Engineer: The target is an Hpt domain-containing protein from Palleronia: MTGESDLLNLETVALLQREFAPAVLAELVDLFAVEAAPILAQIDSGHDPSAADFHSLRGAALALGLTGVAAAAQSCEERIAAGRPAQMGRLRGLIDRSVAALCDRIGADQTRKSASVSSSVMSR

The starting binder is a nanobody: QVQLQESGGGLVQPGGSLRLSCAASGDIFDINRVGWYRQAPGHQRELVAVKSDGDRTIYTESVKGRFTISRDNARKMVYLQMNSLKPEDTAVYYCNAVILYEEGGVLRSGVYWGQGTQVTVSS

Folding the sequences together gives this model.
Amino acid sequence: MTGESDLLNLETVALLQREFAPAVLAELVDLFAVEAAPILAQIDSGHDPSAADFHSLRGAALALGLTGVAAAAQSCEERIAAGRPAQMGRLRGLIDRSVAALCDRIGADQTRKSASVSSSVMSR
Amino acid sequence: QVQLQESGGGLVQPGGSLRLSCAASGDIFDINRVGWYRQAPGHQRELVAVKSDGDRTIYTESVKGRFTISRDNARKMVYLQMNSLKPEDTAVYYCNAVILYEEGGVLRSGVYWGQGTQVTVSS
Repeated sequence: MTGESDLLNLETVALLQREFAPAVLAELVDLFAVEAAPILAQIDSGHDPSAADFHSLRGAALALGLTGVAAAAQSCEERIAAGRPAQMGRLRGLIDRSVAALCDRIGADQTRKSASVSSSVMSR
Repeated sequence: QVQLQESGGGLVQPGGSLRLSCAASGDIFDINRVGWYRQAPGHQRELVAVKSDGDRTIYTESVKGRFTISRDNARKMVYLQMNSLKPEDTAVYYCNAVILYEEGGVLRSGVYWGQGTQVTVSS
């Protein structure tokens, strides 16, 4: 089977929804963005992140049920550890799509989120 | 299984300090996120601070600059240093961990909570 299950572990997402209120889950997604930002900045500057950086990204992704990101991070980690170039060309897009899919699942109003993100920080 | 136990709560005057501790036992080597949450009477539980495995943190806005989360992996401890305490910080504080564990060759997430420790800030 392919599709959303390649991006999200729905059992993990359901667990998180049982344990955390939606506003708290949104904050935990923000933490993931903070964790990913330095890795993405290295990619944007033409540097390969370390194997340890990819290991951390994998763990953060798994904790939030971002299965696709976790698999990509693991592949990058293994390649760097083997002395090969990481294949990071799709990682930013995968992270963006996966976070969007997670936000959809946790009950945020997704028809307004794209507009809200492009405007200003407002209370939800 | 993971078990979390908080300590360090108590009664303190405004402007005072407290250090909360959370002792983790069980399979904590897979802990990805640790955090502190609080719940005041009549309110929903809210995030106070969360620390990732990669040393990234977030704090709720009302505690930034006053509270510091830290982690001692060797001792399996999580701490919350609370300075410049205010009456609105009065709450039960809960330690929380999100862990990864392996089941049948598949990594899964678990979420664990401590029993809570009371912090009361009053004259």

Where does it sit?

Analyst: On a largely helical surface. Numbering is sequential along each chain, with no antibody scheme. The target offers hydrophobic Leu15, Phe20, Val24, Leu28 and Leu31, acidic Glu11, Glu19, Glu27 and Glu35, and a stretch containing Gly59, Leu62 and Ala63. The nanobody uses all three CDR loops, plus framework residues such as Tyr37 and Trp113. All structures and effects here come from a prediction model, with nothing measured in a lab.

Engineer: The first step makes Val98→Leu and Val111→Arg in CDR3. Does that reduce the binder's affinity?

Analyst: Yes, predicted affinity falls sharply. Binder Val98 rests on target Ala63, and Val111 on target Leu15, Glu19 and Phe20. The variant has no reliable placement. Larger side chains, one charged, may not fit this mostly hydrophobic patch. The starting design remains the template, the running best on which edits are made.

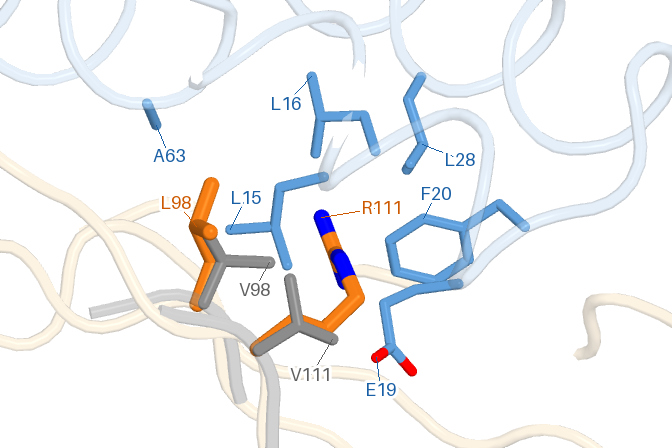
Val98→Leu and Val111→Arg laid onto the earlier pose near target Leu15, Glu19, Phe20 and Ala63, with old side chains gray, new ones orange and target residues blue. These views use one predicted model apiece and draw its polar contacts as dashes; the text counts only contacts that most of the models share.

Engineer: Is binding gained or reduced with Gly54→Tyr in CDR2?

Analyst: Reduced, in the prediction. The glycine only grazes target Ser56. The tyrosine lies against target Glu35 and Ser56 and hydrogen bonds to the backbone of Ser56 and Leu57. But binder Leu47, Val50 and Ser52 lose their packing on target Glu27, Leu31 and Glu35, respectively. Making room for the ring probably costs more than it returns, and the template stays.

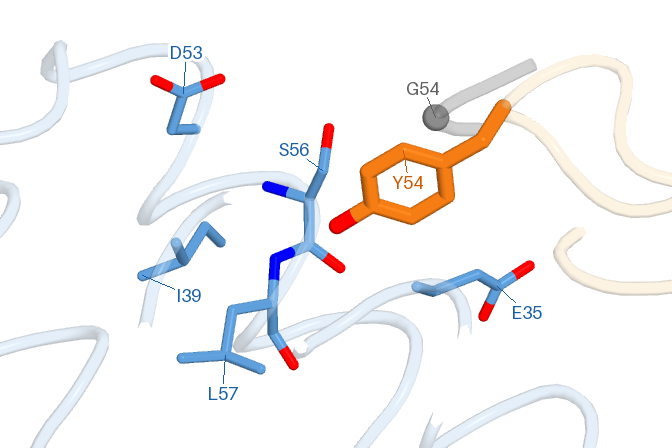
Gly54→Tyr with target Glu35, Ser56 and Leu57.

Engineer: Is a variant with Asn32→Ile in CDR1 and Arg56→Tyr in CDR2 worth synthesizing for tighter binding?

Analyst: No, it is predicted to bind far worse. Binder Asn32 hydrogen bonds to the backbone of target Gly59 and touches Ala63, while binder Arg56 leans on target Val34 and Glu35. No dependable pose emerges, so contacts cannot show which edit is responsible. Neither is kept.

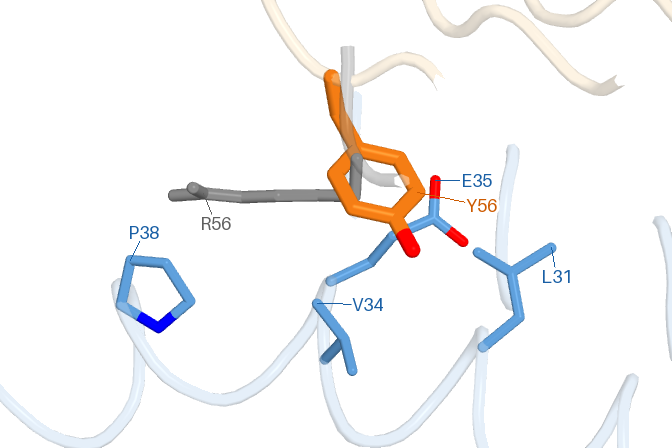
Arg56→Tyr with target Leu31, Val34 and Glu35.

Engineer: Do Arg108→His and Val111→Met in CDR3 reduce affinity?

Analyst: Yes, modelled affinity drops steeply, so both are discarded. Binder position 108 gives up its salt bridge to target Glu11, and Met111 meets target Leu16 instead of Leu15, Glu19 and Phe20. The nanobody shifts, reaching target Ser56 and Pro38 but losing framework packing on target Val24 and Glu27. The longer methionine may push it out of place.

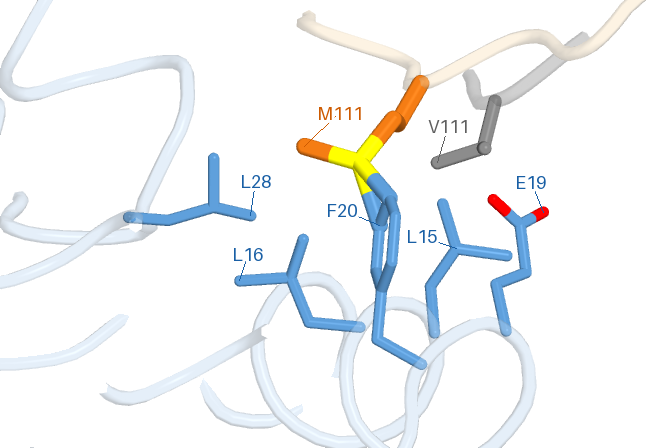
Val111→Met with target Leu15, Leu16, Glu19 and Phe20.

Engineer: Is binding gained or reduced with Phe29→Tyr in CDR1?

Analyst: Gained, by the prediction. The phenylalanine has no consistent contact, whereas the tyrosine brushes target His55. Its hydroxyl may suit that polar neighbor, though so light a touch hardly explains the gain. Tyr29 joins the template.

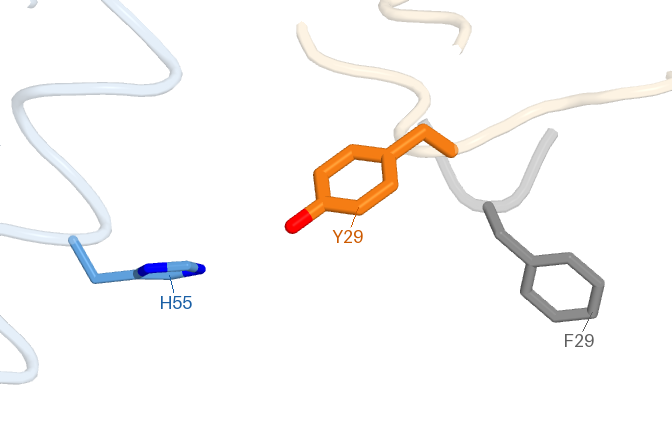
Phe29→Tyr with target His55.

Engineer: Would Asn32→Tyr, with Leu107→Ile in CDR3, be worth making?

Analyst: No, expected binding is much weaker. In the template, Asn32 touches target Ala63 and Leu107 touches target Leu62. The variant cannot be placed with confidence. A ring at binder position 32 may be too bulky so near the helix, but this step does not separate the edits. The template holds.

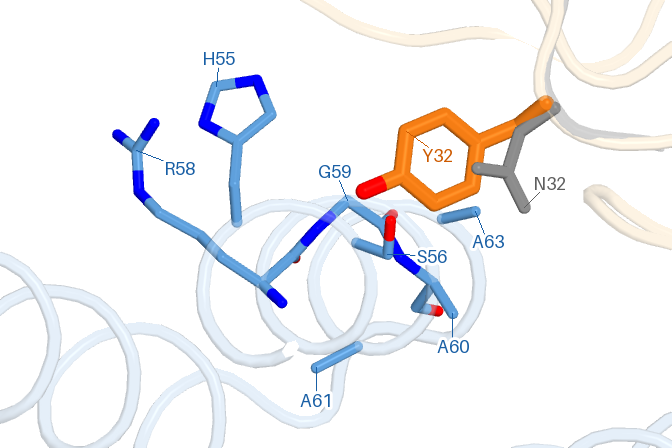
Asn32→Tyr laid onto the earlier pose near target Gly59, Ala60 and Ala63.

Engineer: Does Arg56→Tyr, paired with Ser109→Ala in CDR3, reduce affinity?

Analyst: No, predicted affinity increases, and both edits enter the template. Binder Arg56 contacts target Leu31 and Val34 before the step, and Tyr56 covers Val34 and Glu35 afterward. A ring plausibly suits their nonpolar atoms. Binder Ala109, like the serine, only skims target Thr12, Leu15, Leu62 and Ala63. Neither edit earns sole credit, but Tyr56 is evidently acceptable in this setting.

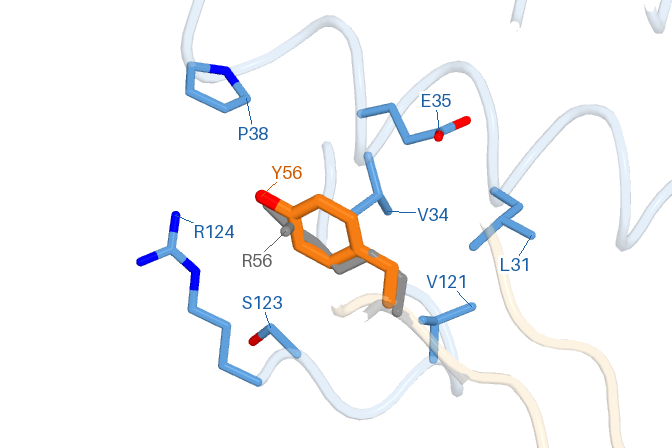
Arg56→Tyr with target Leu31, Val34, Glu35 and Pro38.

Engineer: Is binding gained or reduced with Ser52→Lys and Asp55→Gln in CDR2?

Analyst: Greatly reduced, as computed, so neither carries forward. Binder Ser52 tucks against target Leu31 and Glu35, while Asp55 scarcely reaches target Met122 and Arg124. The variant has no trustworthy pose. Lysine could in principle pair with the glutamate, but it may not fit in a serine's space.

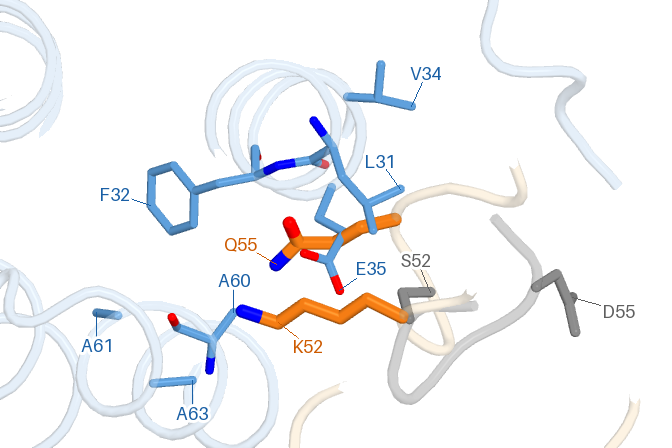
Ser52→Lys and Asp55→Gln laid onto the earlier pose near target Leu31, Val34 and Glu35.

Engineer: Is the double reversion, Tyr29→Phe and Tyr56→Arg, worth synthesizing?

Analyst: No, it is predicted to bind far worse. Binder Phe29 loses the light touch on target His55, while Arg56 lies along target Leu31, Val34 and Glu35. Those contacts do not explain so large a drop. Still, this variant is the starting design plus Ala109, so the alanine alone cannot supply the earlier gains. Both tyrosines stay.

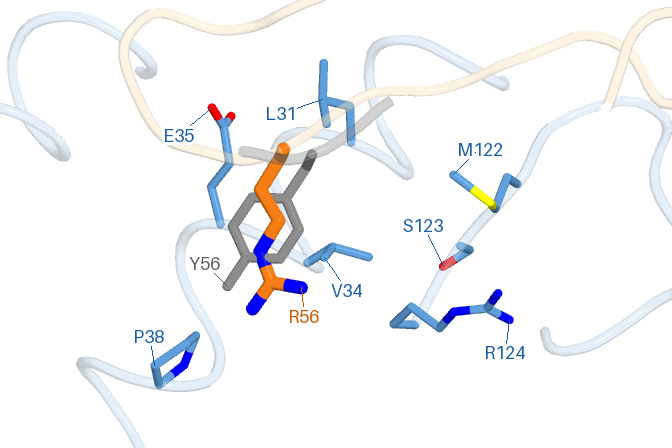
Tyr56→Arg with target Leu31, Val34 and Glu35.

Engineer: Does Ala109→Leu reduce affinity?

Analyst: Yes, modelled affinity decreases. The leucine presses against target Thr12, Leu15 and Leu16, where alanine has at most a light touch. However, binder Ser52 loses its packing on target Glu35, and binder Val98 leaves target Ala63. Filling one gap seems to disturb the fit elsewhere, so the template keeps alanine.

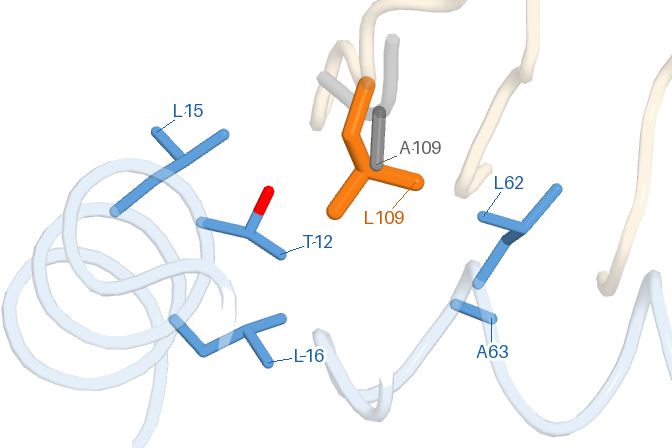
Ala109→Leu with target Thr12, Leu15 and Leu16.

Engineer: Is binding gained or reduced with Ile58→Lys in CDR2 and Val111→His?

Analyst: Heavily reduced, in the prediction. Binder Ile58 sits against target Glu27 and Leu31, but the lysine merely grazes Leu31. Binder His111 keeps target Phe20 while trading Leu15 and Glu19 for Leu28 and Ala63. The nanobody moves, forming new hydrogen bonds to target His55 and Ser56 but pulling its Tyr37 off target Phe20. Both positions probably prefer nonpolar side chains, and the template is unchanged.

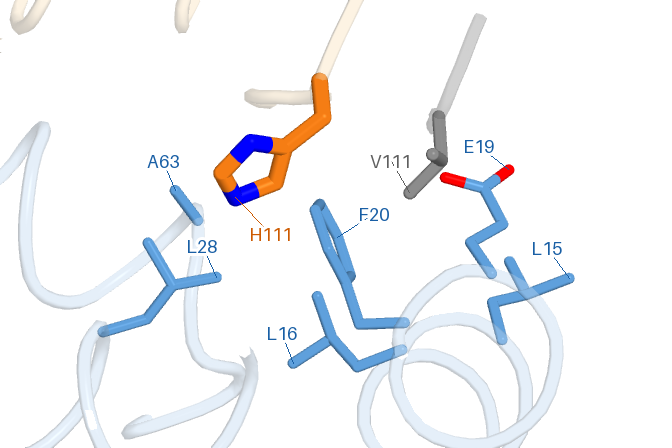
Val111→His with target Leu15, Glu19, Phe20, Leu28 and Ala63.

Engineer: For tighter binding, is Asn32→Ile with Arg33→Phe in CDR1 worth making?

Analyst: Yes, likely worth it: predicted binding improves, and this becomes the template. Binder Ile32 gives up the asparagine's backbone hydrogen bond to target Gly59 and settles onto Gly59, Ala60 and Ala63. Binder Phe33 gives up a salt bridge to target Glu35, keeps Leu31, and adds Leu28, Ala63 and Leu64. Burying this hydrophobic patch apparently outweighs the lost polar bonds. Ile32 fares badly in its earlier pairing with Tyr56, so it may need Phe33 beside it, though the designs also differ elsewhere.

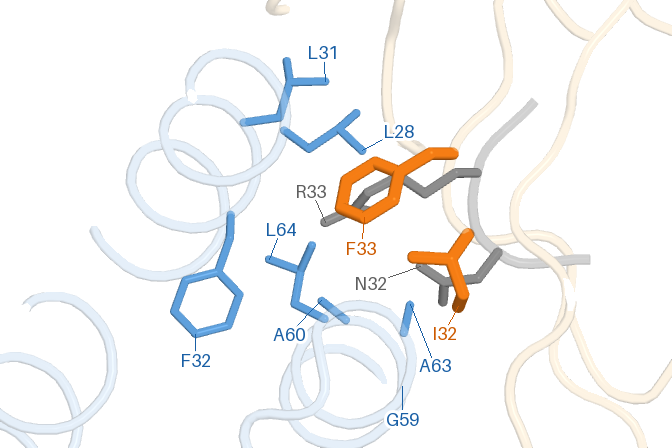
Asn32→Ile and Arg33→Phe with target Leu28, Leu31, Gly59, Ala60, Ala63 and Leu64.

Engineer: Do Phe33→Met and Leu107→Met reduce affinity?

Analyst: Yes, computed affinity falls a long way. Of the ring's partners, binder Met33 retains only target Leu31, and Met107 lets go of target Leu62. Binder Ile32 also slips off target Ala60. Methionine is hydrophobic, but its flexible chain probably cannot reproduce these shapes. Both edits are dropped.

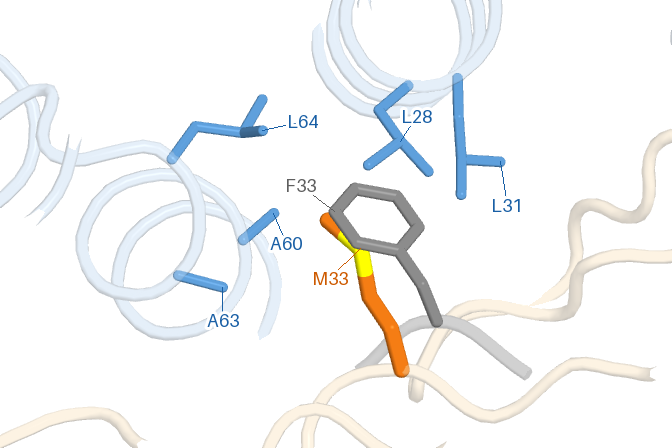
Phe33→Met with target Leu28, Leu31, Ala63 and Leu64.

Engineer: Is binding gained or reduced when Phe33→Met comes with Tyr29→Ser?

Analyst: Sharply reduced, the model predicts, so the template stands. Its Tyr29 now rests against target His55, a contact serine loses. Binder Met33 only brushes target Leu28 and Leu31, and Ile32 again leaves target Ala60. The repetition suggests the ring at 33 supports its neighbor, although the methionine is never tried alone.

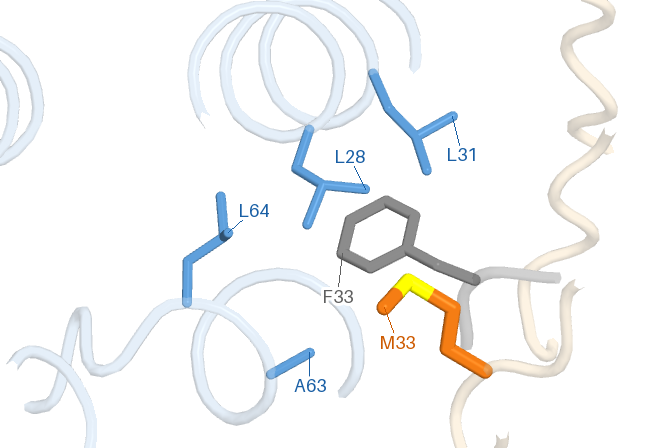
Phe33→Met beside target Leu28, Leu31, Ala63 and Leu64.

Engineer: Is Tyr56→Phe with Val111→Ile worth synthesizing?

Analyst: No, it is expected to bind worse. Binder Phe56 keeps target Val34 and exchanges Leu31 for Glu35. Binder Ile111 keeps the valine's partners and adds target Leu16. The contacts offer no clear cause; either the missing hydroxyl or the added bulk could matter. Neither edit is adopted.

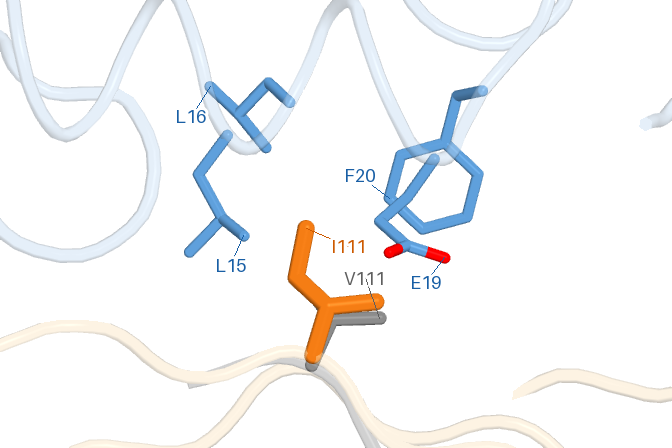
Val111→Ile with target Leu15, Leu16, Glu19 and Phe20.

Engineer: Do Phe33→Ile and Tyr56→Phe reduce affinity?

Analyst: Yes, predicted affinity decreases. Binder Ile33 reaches only target Leu28, and Phe56 only target Val34. Binder Ile32 and Val50 also lose target Ala60 and Leu31, respectively. Isoleucine seems too short to span the patch, though Phe56 may share the blame. The template stays.

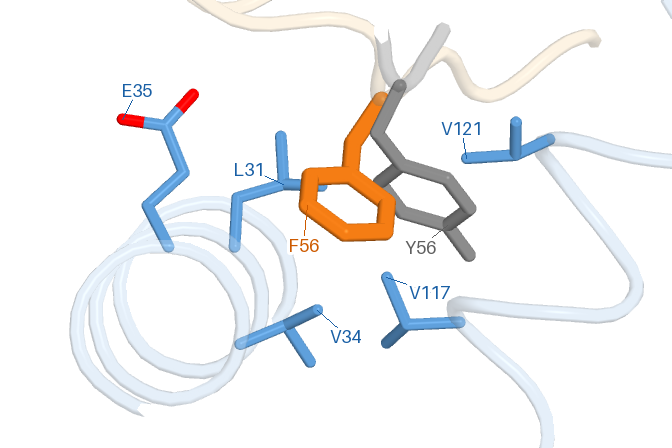
Tyr56→Phe with target Leu31, Val34 and Glu35.

Engineer: Is binding gained or reduced with Ile32→Leu and, in CDR2, Asp53→Leu?

Analyst: Reduced by a wide margin, as modelled. Binder Ile32 fits over target Gly59, Ala60 and Ala63, while binder Asp53 hardly meets target Glu35. The variant finds no convincing pose. Leucine's different branching may fit the helix poorly, or losing the aspartate may alter CDR2. Neither edit is kept.

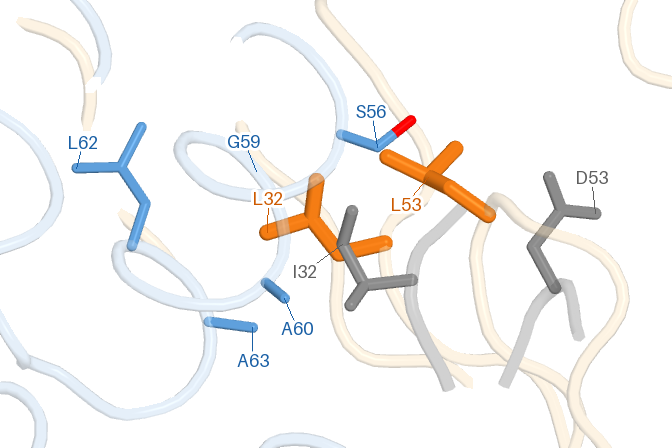
Ile32→Leu and Asp53→Leu with target Ser56, Gly59, Ala60 and Ala63.

Engineer: Is Val111→Met by itself worth making?

Analyst: No, predicted binding is far weaker, and valine stays. It nestles among target Leu15, Glu19 and Phe20, whereas the methionine variant has no reliable placement. This step isolates the position. Together with the paired edits to arginine, histidine and isoleucine, it suggests little room for anything larger than valine.

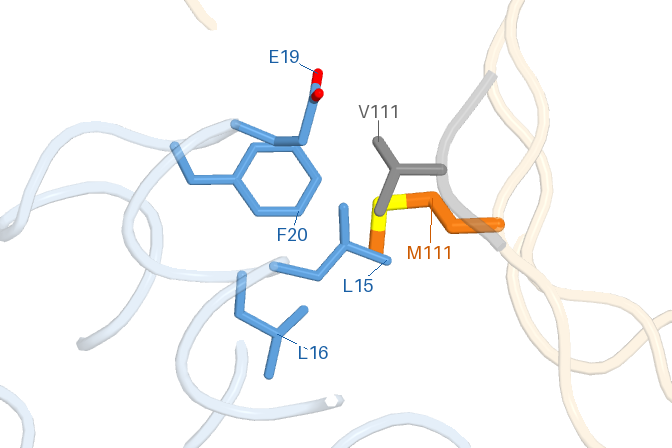
Val111→Met beside target Leu15, Leu16, Glu19 and Phe20.

Engineer: Which design is best overall?

Analyst: The one carrying Phe29→Tyr, Asn32→Ile, Arg33→Phe, Arg56→Tyr and Ser109→Ala. It is predicted to bind far better than the start, with a confidently modelled interface. Its sequence is: QVQLQESGGGLVQPGGSLRLSCAASGDIYDIIFVGWYRQAPGHQRELVAVKSDGDYTIYTESVKGRFTISRDNARKMVYLQMNSLKPEDTAVYYCNAVILYEEGGVLRAGVYWGQGTQVTVSS

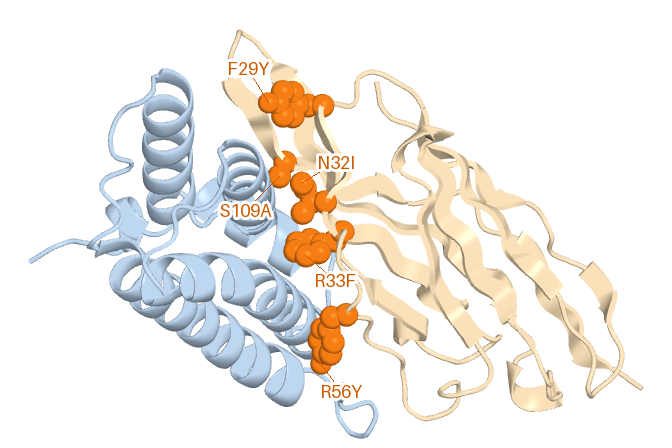
The whole final complex, with the target pale blue, the binder pale orange and side chains that differ from the start as orange spheres.

Engineer: What does this target want from a binder?

Analyst: The predictions favor a closely fitted hydrophobic center. That means branched Ile32 over target Gly59, Ala60 and Ala63, together with aromatic Phe33 spanning target Leu28, Leu31, Ala63 and Leu64. Around it they favor tyrosines, with binder Tyr29 at target His55 and Tyr56 at target Leu31 and Val34.

Target Phe20 is enclosed by binder Tyr37, Asn96, Val98, Val111 and Trp113. Nonpolar binder Ile58 covers target Glu27 and Leu31, and binder Leu100 and Leu107 meet target Leu62. Hydrogen bonds run from binder Ser52 to target Glu35 and from binder Trp113 to target Glu19.

The predictions favor keeping binder positions 54, 109 and 111 small, and probably 52 as well. They argue against methionine or isoleucine at 33 and a charge at 58, though that evidence comes from paired edits. They also disfavor bulk that adds local contacts while loosening the rest of the interface.